# Fitting a nanobody to a charged face of an HMA domain

How can a binder settle on a surface where acidic and basic side chains lie side by side, with hydrophobic groups scattered among them? A charge that suits one neighbor may repel the next, and burying a polar group without a partner is costly. This is the problem posed by a helix, a strand and nearby loops on the target, a bacterial HMA domain-containing protein.

Target sequence: MTTVDVVFRYGQVPGEPEMRALDNLREVYGIRRIRFNEKDRTVRVEYDATRLNESTVAALLRRSGLDITEKLQLV

Starting nanobody (VHH): QVQLVESGGGLVQAGGSLRLSCAASGLRSRLYDMGWFRQAPGKEREFVAAISSGGRTYYADSVKGRFTISRDNSKNTQYLQMNSLKPEDTAVYYCAAFTWSDGFREEWVDYWGQGTQVTVSS

The predicted pose of the binder on its target:
Amino acid sequence: MTTVDVVFRYGQVPGEPEMRALDNLREVYGIRRIRFNEKDRTVRVEYDATRLNESTVAALLRRSGLDITEKLQLV
Amino acid sequence: QVQLVESGGGLVQAGGSLRLSCAASGLRSRLYDMGWFRQAPGKEREFVAAISSGGRTYYADSVKGRFTISRDNSKNTQYLQMNSLKPEDTAVYYCAAFTWSDGFREEWVDYWGQGTQVTVSS
């Protein structure tokens, strides 16, 4: 198992419907953690790179209703 | 400056009920899962219950059917209703706030409360 991080910036703060939809991601194997930083309006996702990739993670977040505006470069 | 403050603990006879509350400040509770862990003397801290930001609830097997977790996001507060209490439920109960994860692991808790004592006498 290879856990990697990706960070996205979002525009609108997720509301109750979006957070409810994120609960469904617990059924997707490979997503480990989703952490919001309200000050920076970013979301960090830790995932299993042997099962998922950044594009799939972004798509899953957007399907949940998150307003993903850009991917940030990790240092 | 996130603070989680528990209340509602105390002494109760077996078969009785208590309601714990946890008020949060300095965070937007809608973005966090909330839950409870407990630690009995000489034992490791264990998961009790959680309620996701979306409202989905989770329980340890030892408390299913007896404990109910709920939340009121307008008050940044979560509640644990504990019914049919047993002496085995005696512990310090800790409020926890943590991010979305694929499990409710102690090491993934972002913020802890100071704990409230629950004592169930036989």
């Amino acid at each position: 198992m290879t856990t990697v991080d990706v960070v996205f910036r979002y525009g609108q703060v997720p509301g109750e419907p979006e957070m409810r939809a994120l609960d469904n991601l617990r059924e997707v194997y490979g997503i480990r953690r989703i952490r919001f930083n309200e000050k920076d309006r970013t979301v960090r996702v830790e995932y299993d790179a042997t099962r998922l990739n950044e594009s799939t993670v972004a798509a899953l977040l957007r399907r949940s209703g998150l307003d993903i505006t850009e991917k940030l470069q990790l240092v | 400056q996130v603070q989680l403050v528990e209340s509602g603990g105390g002494l109760v006879q077996a078969g009785g009920s208590l309601r714990l509350s946890c008020a949060a400040s300095g965070l937007r509770s809608r973005l966090y899962d909330m839950g409870w862990f407990r630690q009995a003397p000489g034992k490791e801290r264990e998961f009790v219950a959680a309620i996701s930001s979306g409202g989905r609830t989770y329980y340890a097997d030892s408390v299913k059917g007896r404990f109910t977790i709920s939340r009121d996001n307008s008050k940044n507060t979560q509640y644990l209703q504990m019914n049919s209490l047993k002496p085995e439920d005696t512990a310090v109960y800790y409020c926890a706030a943590f991010t979305w994860s694929d499990g409710f692991r102690e090491e993934w808790v972002d913020y802890w409360g100071q704990g409230t004592q629950v004592t169930v006498s036989s």

Nothing here is measured in a lab: structures and outcomes alike are computed predictions. Residues are numbered sequentially along each chain, not by an antibody scheme. Each variant is built on the best design so far and compared with it.

## 1. R30S

Binder Arg30, in CDR1, hydrogen-bonds to the backbone of target Pro14 and lies against Gly15 and Glu16. What happens to binding when the binder carries R30S?

Predicted binding stays level, and the starting design stands. Serine gives up those contacts and only grazes target Met19, so the arginine appears dispensable.

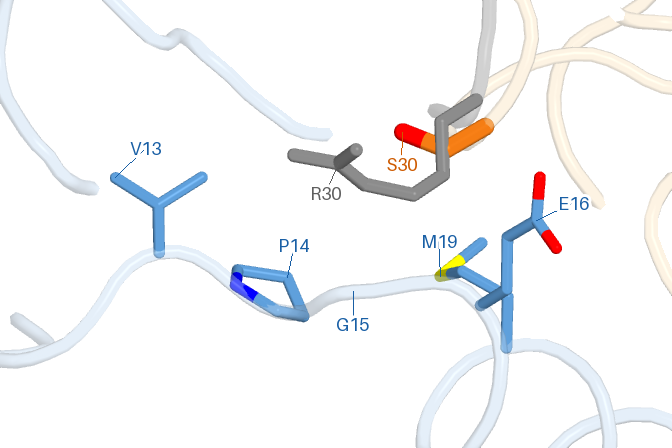
R30S, with the old side chain in gray, the new in orange, and target residues including Pro14, Glu16 and Met19 in blue. These views use one predicted model apiece and draw its polar contacts as dashes; the text goes by what most predictions agree on, which may be fewer bonds.

## 2. G55F

Binder Gly55, in CDR2, just brushes target Asp23. Is the G55F variant predicted to improve on the best design so far?

No, the two are roughly equal, and the variant is set aside. The ring rests against target Glu16 and Arg20, while binder Trp100 loses its packing against target Leu22. Gain and loss may cancel.

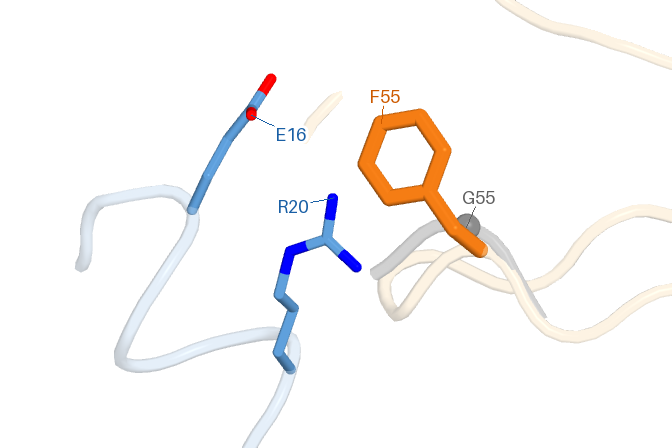
G55F beside target Glu16 and Arg20.

## 3. D102E

Binder Asp102, in CDR3, meets target Arg32 through a salt bridge, packing and a hydrogen bond between backbones. Does D102E help or harm binding?

Neither, by prediction, so aspartate stays. Glutamate makes the same contacts, suggesting that the flexible arginine accommodates either length of acid.

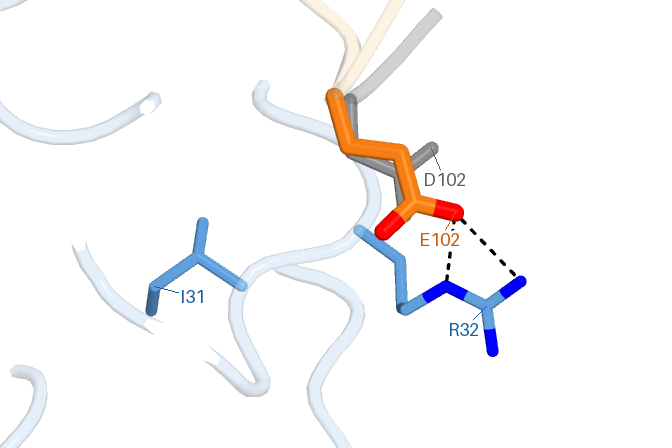
D102E beside target Ile31 and Arg32.

## 4. R30A and G54P

Binder Arg30 contacts target Pro14, Gly15 and Glu16, while Gly54, in CDR2, skims target Met19, Arg20 and Asp23. Are R30A and G54P together expected to increase affinity?

No, a decrease is expected, and both are dropped. Alanine hardly reaches target Met19, and proline presses against the residues that glycine skimmed. Since serine is tolerated at position 30, suspicion falls on proline constraining CDR2, though neither mutation is tested alone.

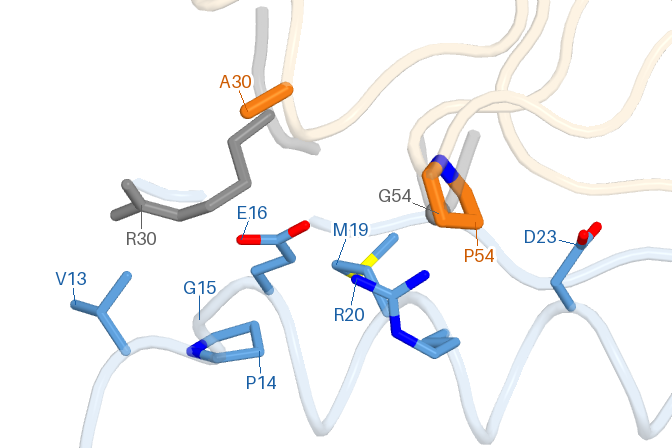
R30A and G54P with target residues including Pro14, Glu16, Met19, Arg20 and Asp23.

## 5. R28L and S53L

Binder Arg28, in CDR1, forms a salt bridge with target Glu38, and Ser53, in CDR2, sits against target Met19. Do R28L and S53L confer improved recognition of the target?

No, predicted recognition worsens, and neither is kept. The binder cannot be placed reliably, so its new contacts are unknown. Removing the charge pair or crowding Met19 could each be responsible.

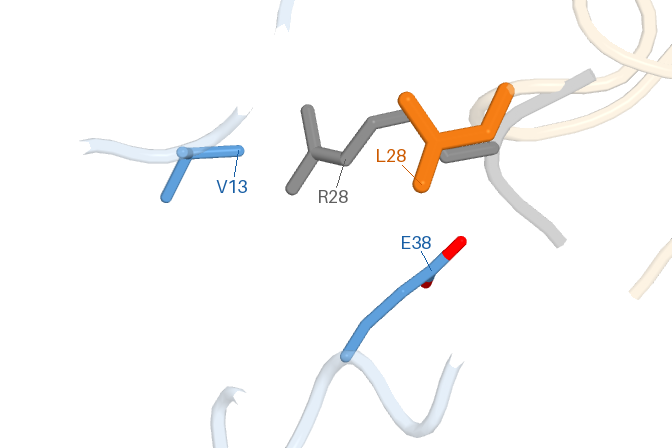
R28L beside target Val13 and Glu38.

## 6. D33N

Binder Asp33, in CDR1, forms a salt bridge with target Arg26 but also lies near the like charge of target Asp23. How does binding respond to D33N?

It is predicted to deteriorate, so aspartate remains. Asparagine keeps only faint contact with Arg26, and binder Arg56 loses its hydrogen bond to the backbone of target Asp23. The salt bridge seems to be worth more than relief from the repulsion.

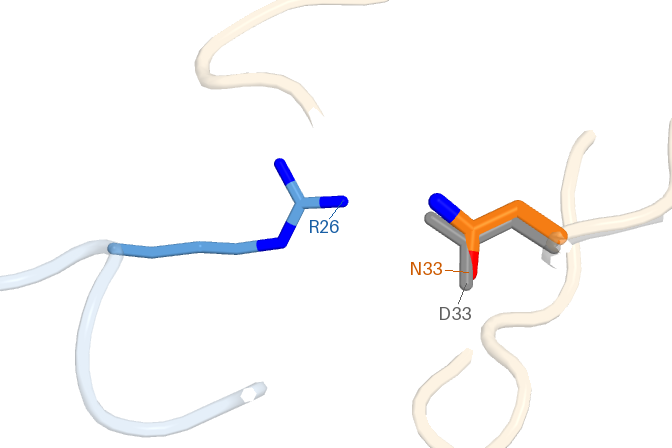
D33N beside target Arg26.

## 7. S53Y and W100F

Binder Ser53 touches target Met19. Binder Trp100, in CDR3, lies among target Leu22, Leu25, Arg26 and Ile31 through Ile34, hydrogen-bonding to the backbones of Leu22 and Ile34. Is the variant with S53Y and W100F predicted to be an improvement?

No, it is a step backward and is discarded. Tyrosine contacts target Glu16 and Met19. Phenylalanine retains the Ile34 backbone bond but loses Leu22 and Arg32. Bulk at position 53, a poorly fitting ring at 100, or both may be the cause.

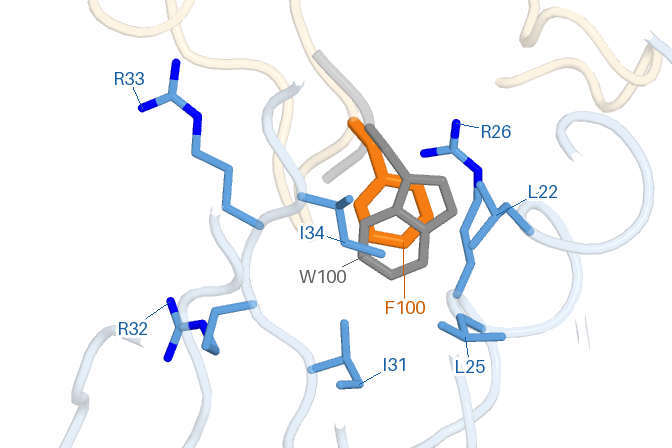
W100F among target residues including Leu22, Leu25, Arg26 and Ile34.

## 8. S101L

Binder Ser101, in CDR3, hydrogen-bonds through its backbone to target Arg26. Does S101L help binding or harm it?

Neither, really, in the prediction, and serine stays. Leucine lies against target Arg26 and Arg32 through Ile34, but binder Trp100 loses its hold on target Leu22 and Leu25. The two large neighbors may simply trade contacts.

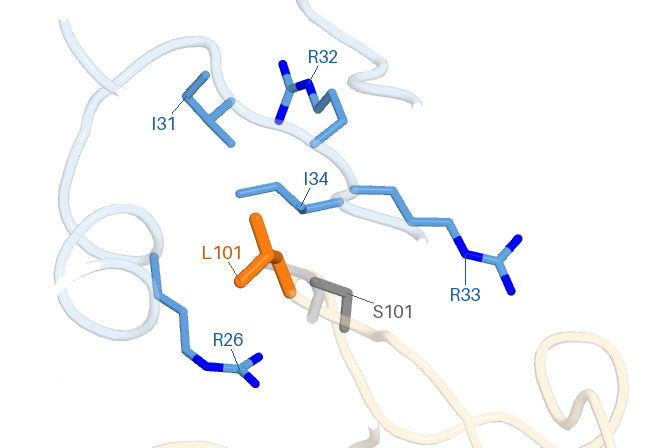
S101L beside target Arg26 and Ile31 through Ile34.

## 9. W100I

Binder Trp100 spans the target's helix and strand, from Leu22 across to Ile34. Is W100I expected to increase affinity?

Yes, an increase is expected, and this becomes the best design so far. Isoleucine keeps only the packing and backbone bond with target Ile34. Elsewhere, binder Arg56 exchanges its earlier contacts with target Asp23 for a salt bridge, binder Arg28 adds a backbone hydrogen bond to target Glu38, and framework Asn73 reaches target Glu16. A compact, β-branched residue suits strand-like pairing and may let the whole nanobody seat better.

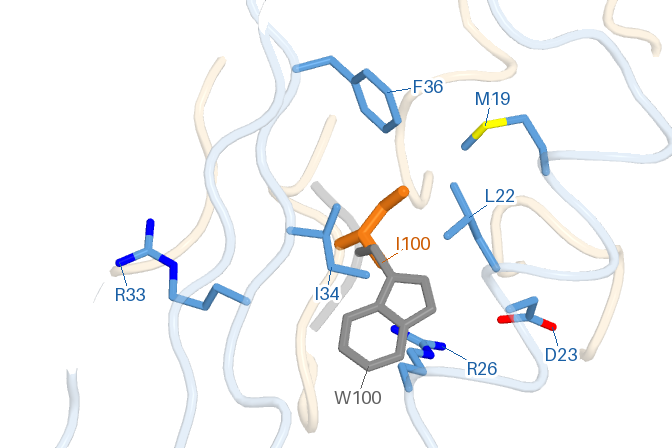
W100I among target residues including Leu22, Arg26, Ile34 and Phe36.

## 10. Y32N

Binder Tyr32, in CDR1, makes only glancing contact with target Phe36. What happens to binding with Y32N?

Modelled binding deteriorates, so tyrosine is retained. Asparagine has no consistent target contact. Binder Ile100 gains target Phe36, while binder Asn73 loses target Glu16. These shifts do not clearly explain the result; the ring may support the binder's own loops.

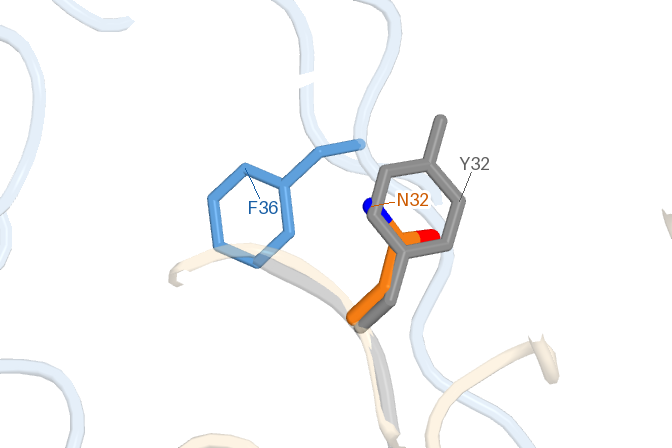
Y32N beside target Phe36.

## 11. R28K and G54Y

Binder Arg28 now touches target Val13 as well as pairing with Glu38, and binder Gly54 still skims target Met19, Arg20 and Asp23. Are R28K and G54Y predicted to improve on the best design so far?

No, they are a large step backward, and both are rejected. No dependable binding arrangement emerges. Tyrosine may not fit so close to the helix, or lysine may not reproduce arginine's contacts; the effects cannot be separated.

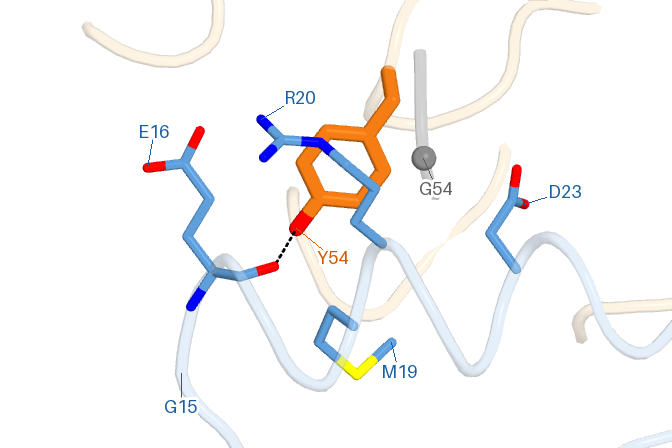
G54Y beside target residues including Met19, Arg20 and Asp23.

## 12. G55F and W108N

Binder Gly55 brushes target Asp23, and Trp108, in CDR3, leans on target Arg33. Do G55F and W108N together help or harm binding?

They are predicted to help, and both are carried forward. Phenylalanine covers target Glu16 and Arg20, asparagine hydrogen-bonds to target Arg33, and binder Ser53 gains a hydrogen bond to the backbone of target Met19. G55F alone is neutral in the starting design, so the benefit may come from Asn108, from the pair, or from their combination with Ile100.

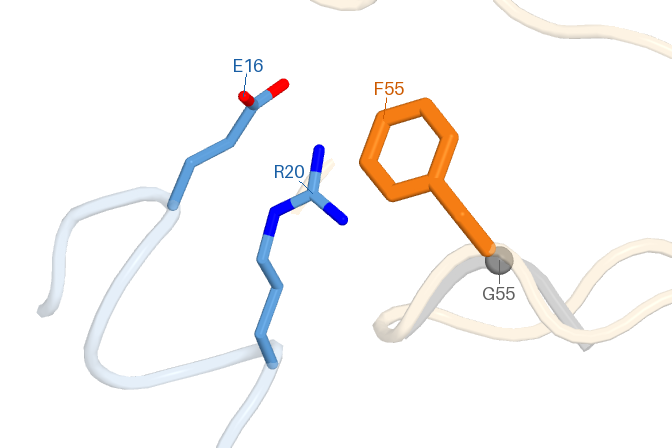
G55F with target Glu16 and Arg20.

## 13. L27N and I100D

Binder Leu27, in CDR1, scarcely reaches target Glu38, while binder Ile100 holds target Ile34 through packing and a backbone bond. Are L27N and I100D expected to raise affinity?

No, a large decrease is expected, and neither is adopted. The binder's position becomes uncertain. Burying a charge beside hydrophobic Ile34 is a plausible cause, although losing Leu27 could also disturb CDR1.

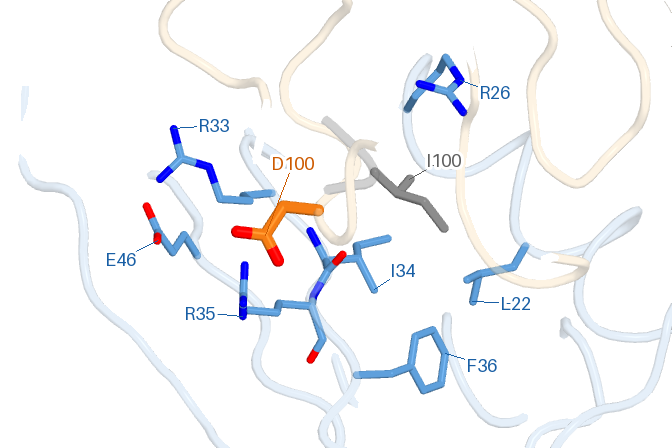
I100D, with the variant laid onto the earlier design's pose, near target residues including Leu22, Arg26, Ile34 and Phe36.

## 14. F55H

Binder Phe55 rests on target Glu16 and Arg20. Does F55H confer improved recognition?

No, computed recognition is essentially unaffected, and phenylalanine stays. Histidine still lies against Arg20 and now hydrogen-bonds to Glu16, apparently an even exchange for the lost packing.

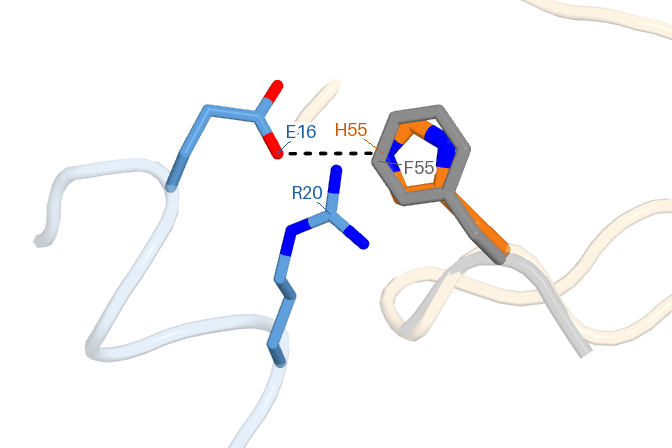
F55H beside target Glu16 and Arg20.

## 15. S52D

Binder Ser52, in CDR2, hydrogen-bonds to target Asp23. What becomes of binding when the binder carries S52D?

It is predicted to deteriorate sharply, so serine remains. The new aspartate only grazes target Arg33, suggesting that the binder has shifted. CDR2 loses its bond to the backbone of target Met19, its packing against Arg20 and its salt bridge with Asp23. Replacing a hydrogen-bond donor with an acid probably repels Asp23.

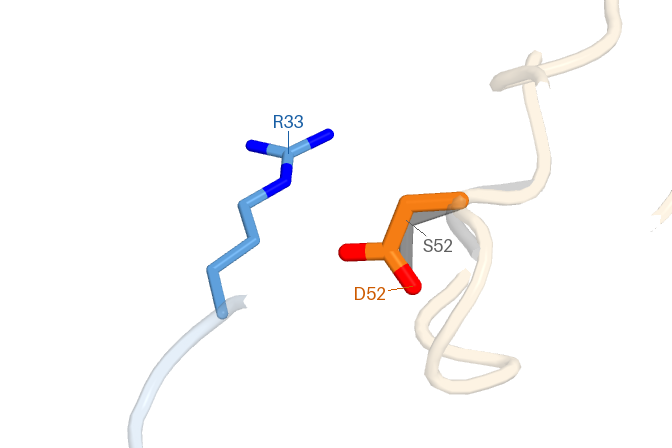
S52D near target Arg33, with the old binder laid onto the new pose.

## 16. S52E

Binder Ser52 again starts out bonded to target Asp23. Is the S52E variant predicted to be an improvement?

No, it falls far behind and is dropped. With no trustworthy placement, there are no contacts to inspect. Both acids fare badly here, which fits repulsion from Asp23, though their greater size may also matter.

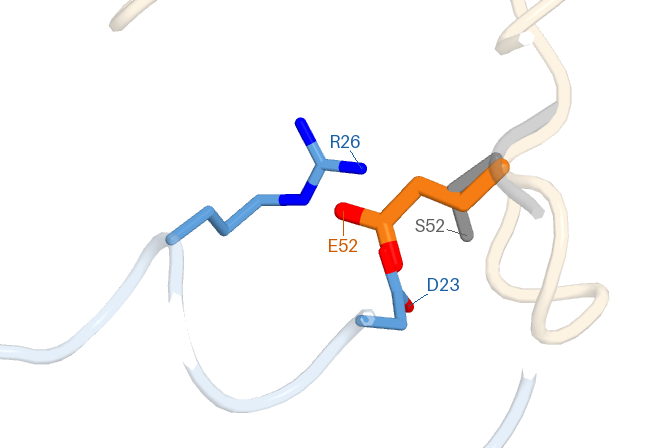
S52E, with the variant laid onto the earlier design's pose, near target Asp23 and Arg26.

## 17. S53T

Binder Ser53 sits against target Met19 and hydrogen-bonds to its backbone. Does S53T help or harm binding?

It helps, by prediction, and is kept. Threonine preserves both contacts. The backbone of binder Gly54 gains a hydrogen bond to target Asp23, while binder Asp102 loses its backbone bond to target Arg32. The added methyl group may steady CDR2 against the helix.

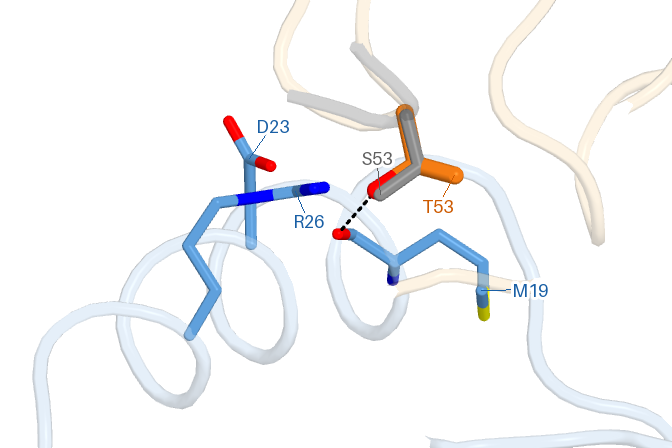
S53T beside target Met19, Asp23 and Arg26.

## What this target wants from a binder

The best design overall carries S53T, G55F, W100I and W108N. It is predicted to bind far better than the starting nanobody, and its interface is modelled with confidence.

Final sequence: QVQLVESGGGLVQAGGSLRLSCAASGLRSRLYDMGWFRQAPGKEREFVAAISTGFRTYYADSVKGRFTISRDNSKNTQYLQMNSLKPEDTAVYYCAAFTISDGFREENVDYWGQGTQVTVSS

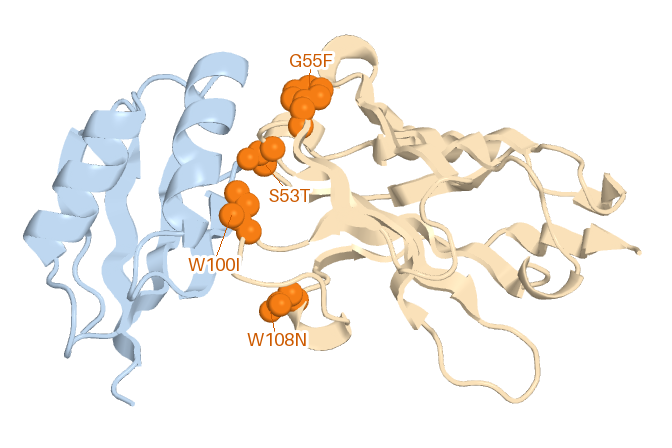
The whole final complex, with the target in pale blue, the binder in pale orange and side chains that differ from the start as orange spheres.

Along the target's helix, the predictions favor small, uncharged binder residues: Ser52 and Gly54 bonding to target Asp23, and Thr53 against target Met19. Position 55 has room for a ring, either phenylalanine or histidine, over target Glu16 and Arg20.

Along the strand, they favor a compact hydrophobic residue, Ile100, whose backbone pairs with target Ile34. Polar binder residues meet the flanking arginines: Glu107 and Asn108 engage target Arg33, while Thr99 and Asp110 engage target Arg35. Other charge pairs join binder Asp33 to target Arg26, binder Arg28 to target Glu38, and binder Arg56 to target Asp23 and Glu27. Among these charged binder residues, only Asp33 is tested alone.

The predictions argue against placing an acid at binder position 52, neutralizing Asp33 or removing the ring of Tyr32. Less certainly, because the mutations come in pairs, they disfavor replacing Arg28 or Gly54, a bulky residue at 53 and an acid at 100. Overall, they favor matched charges and a close backbone fit over added bulk.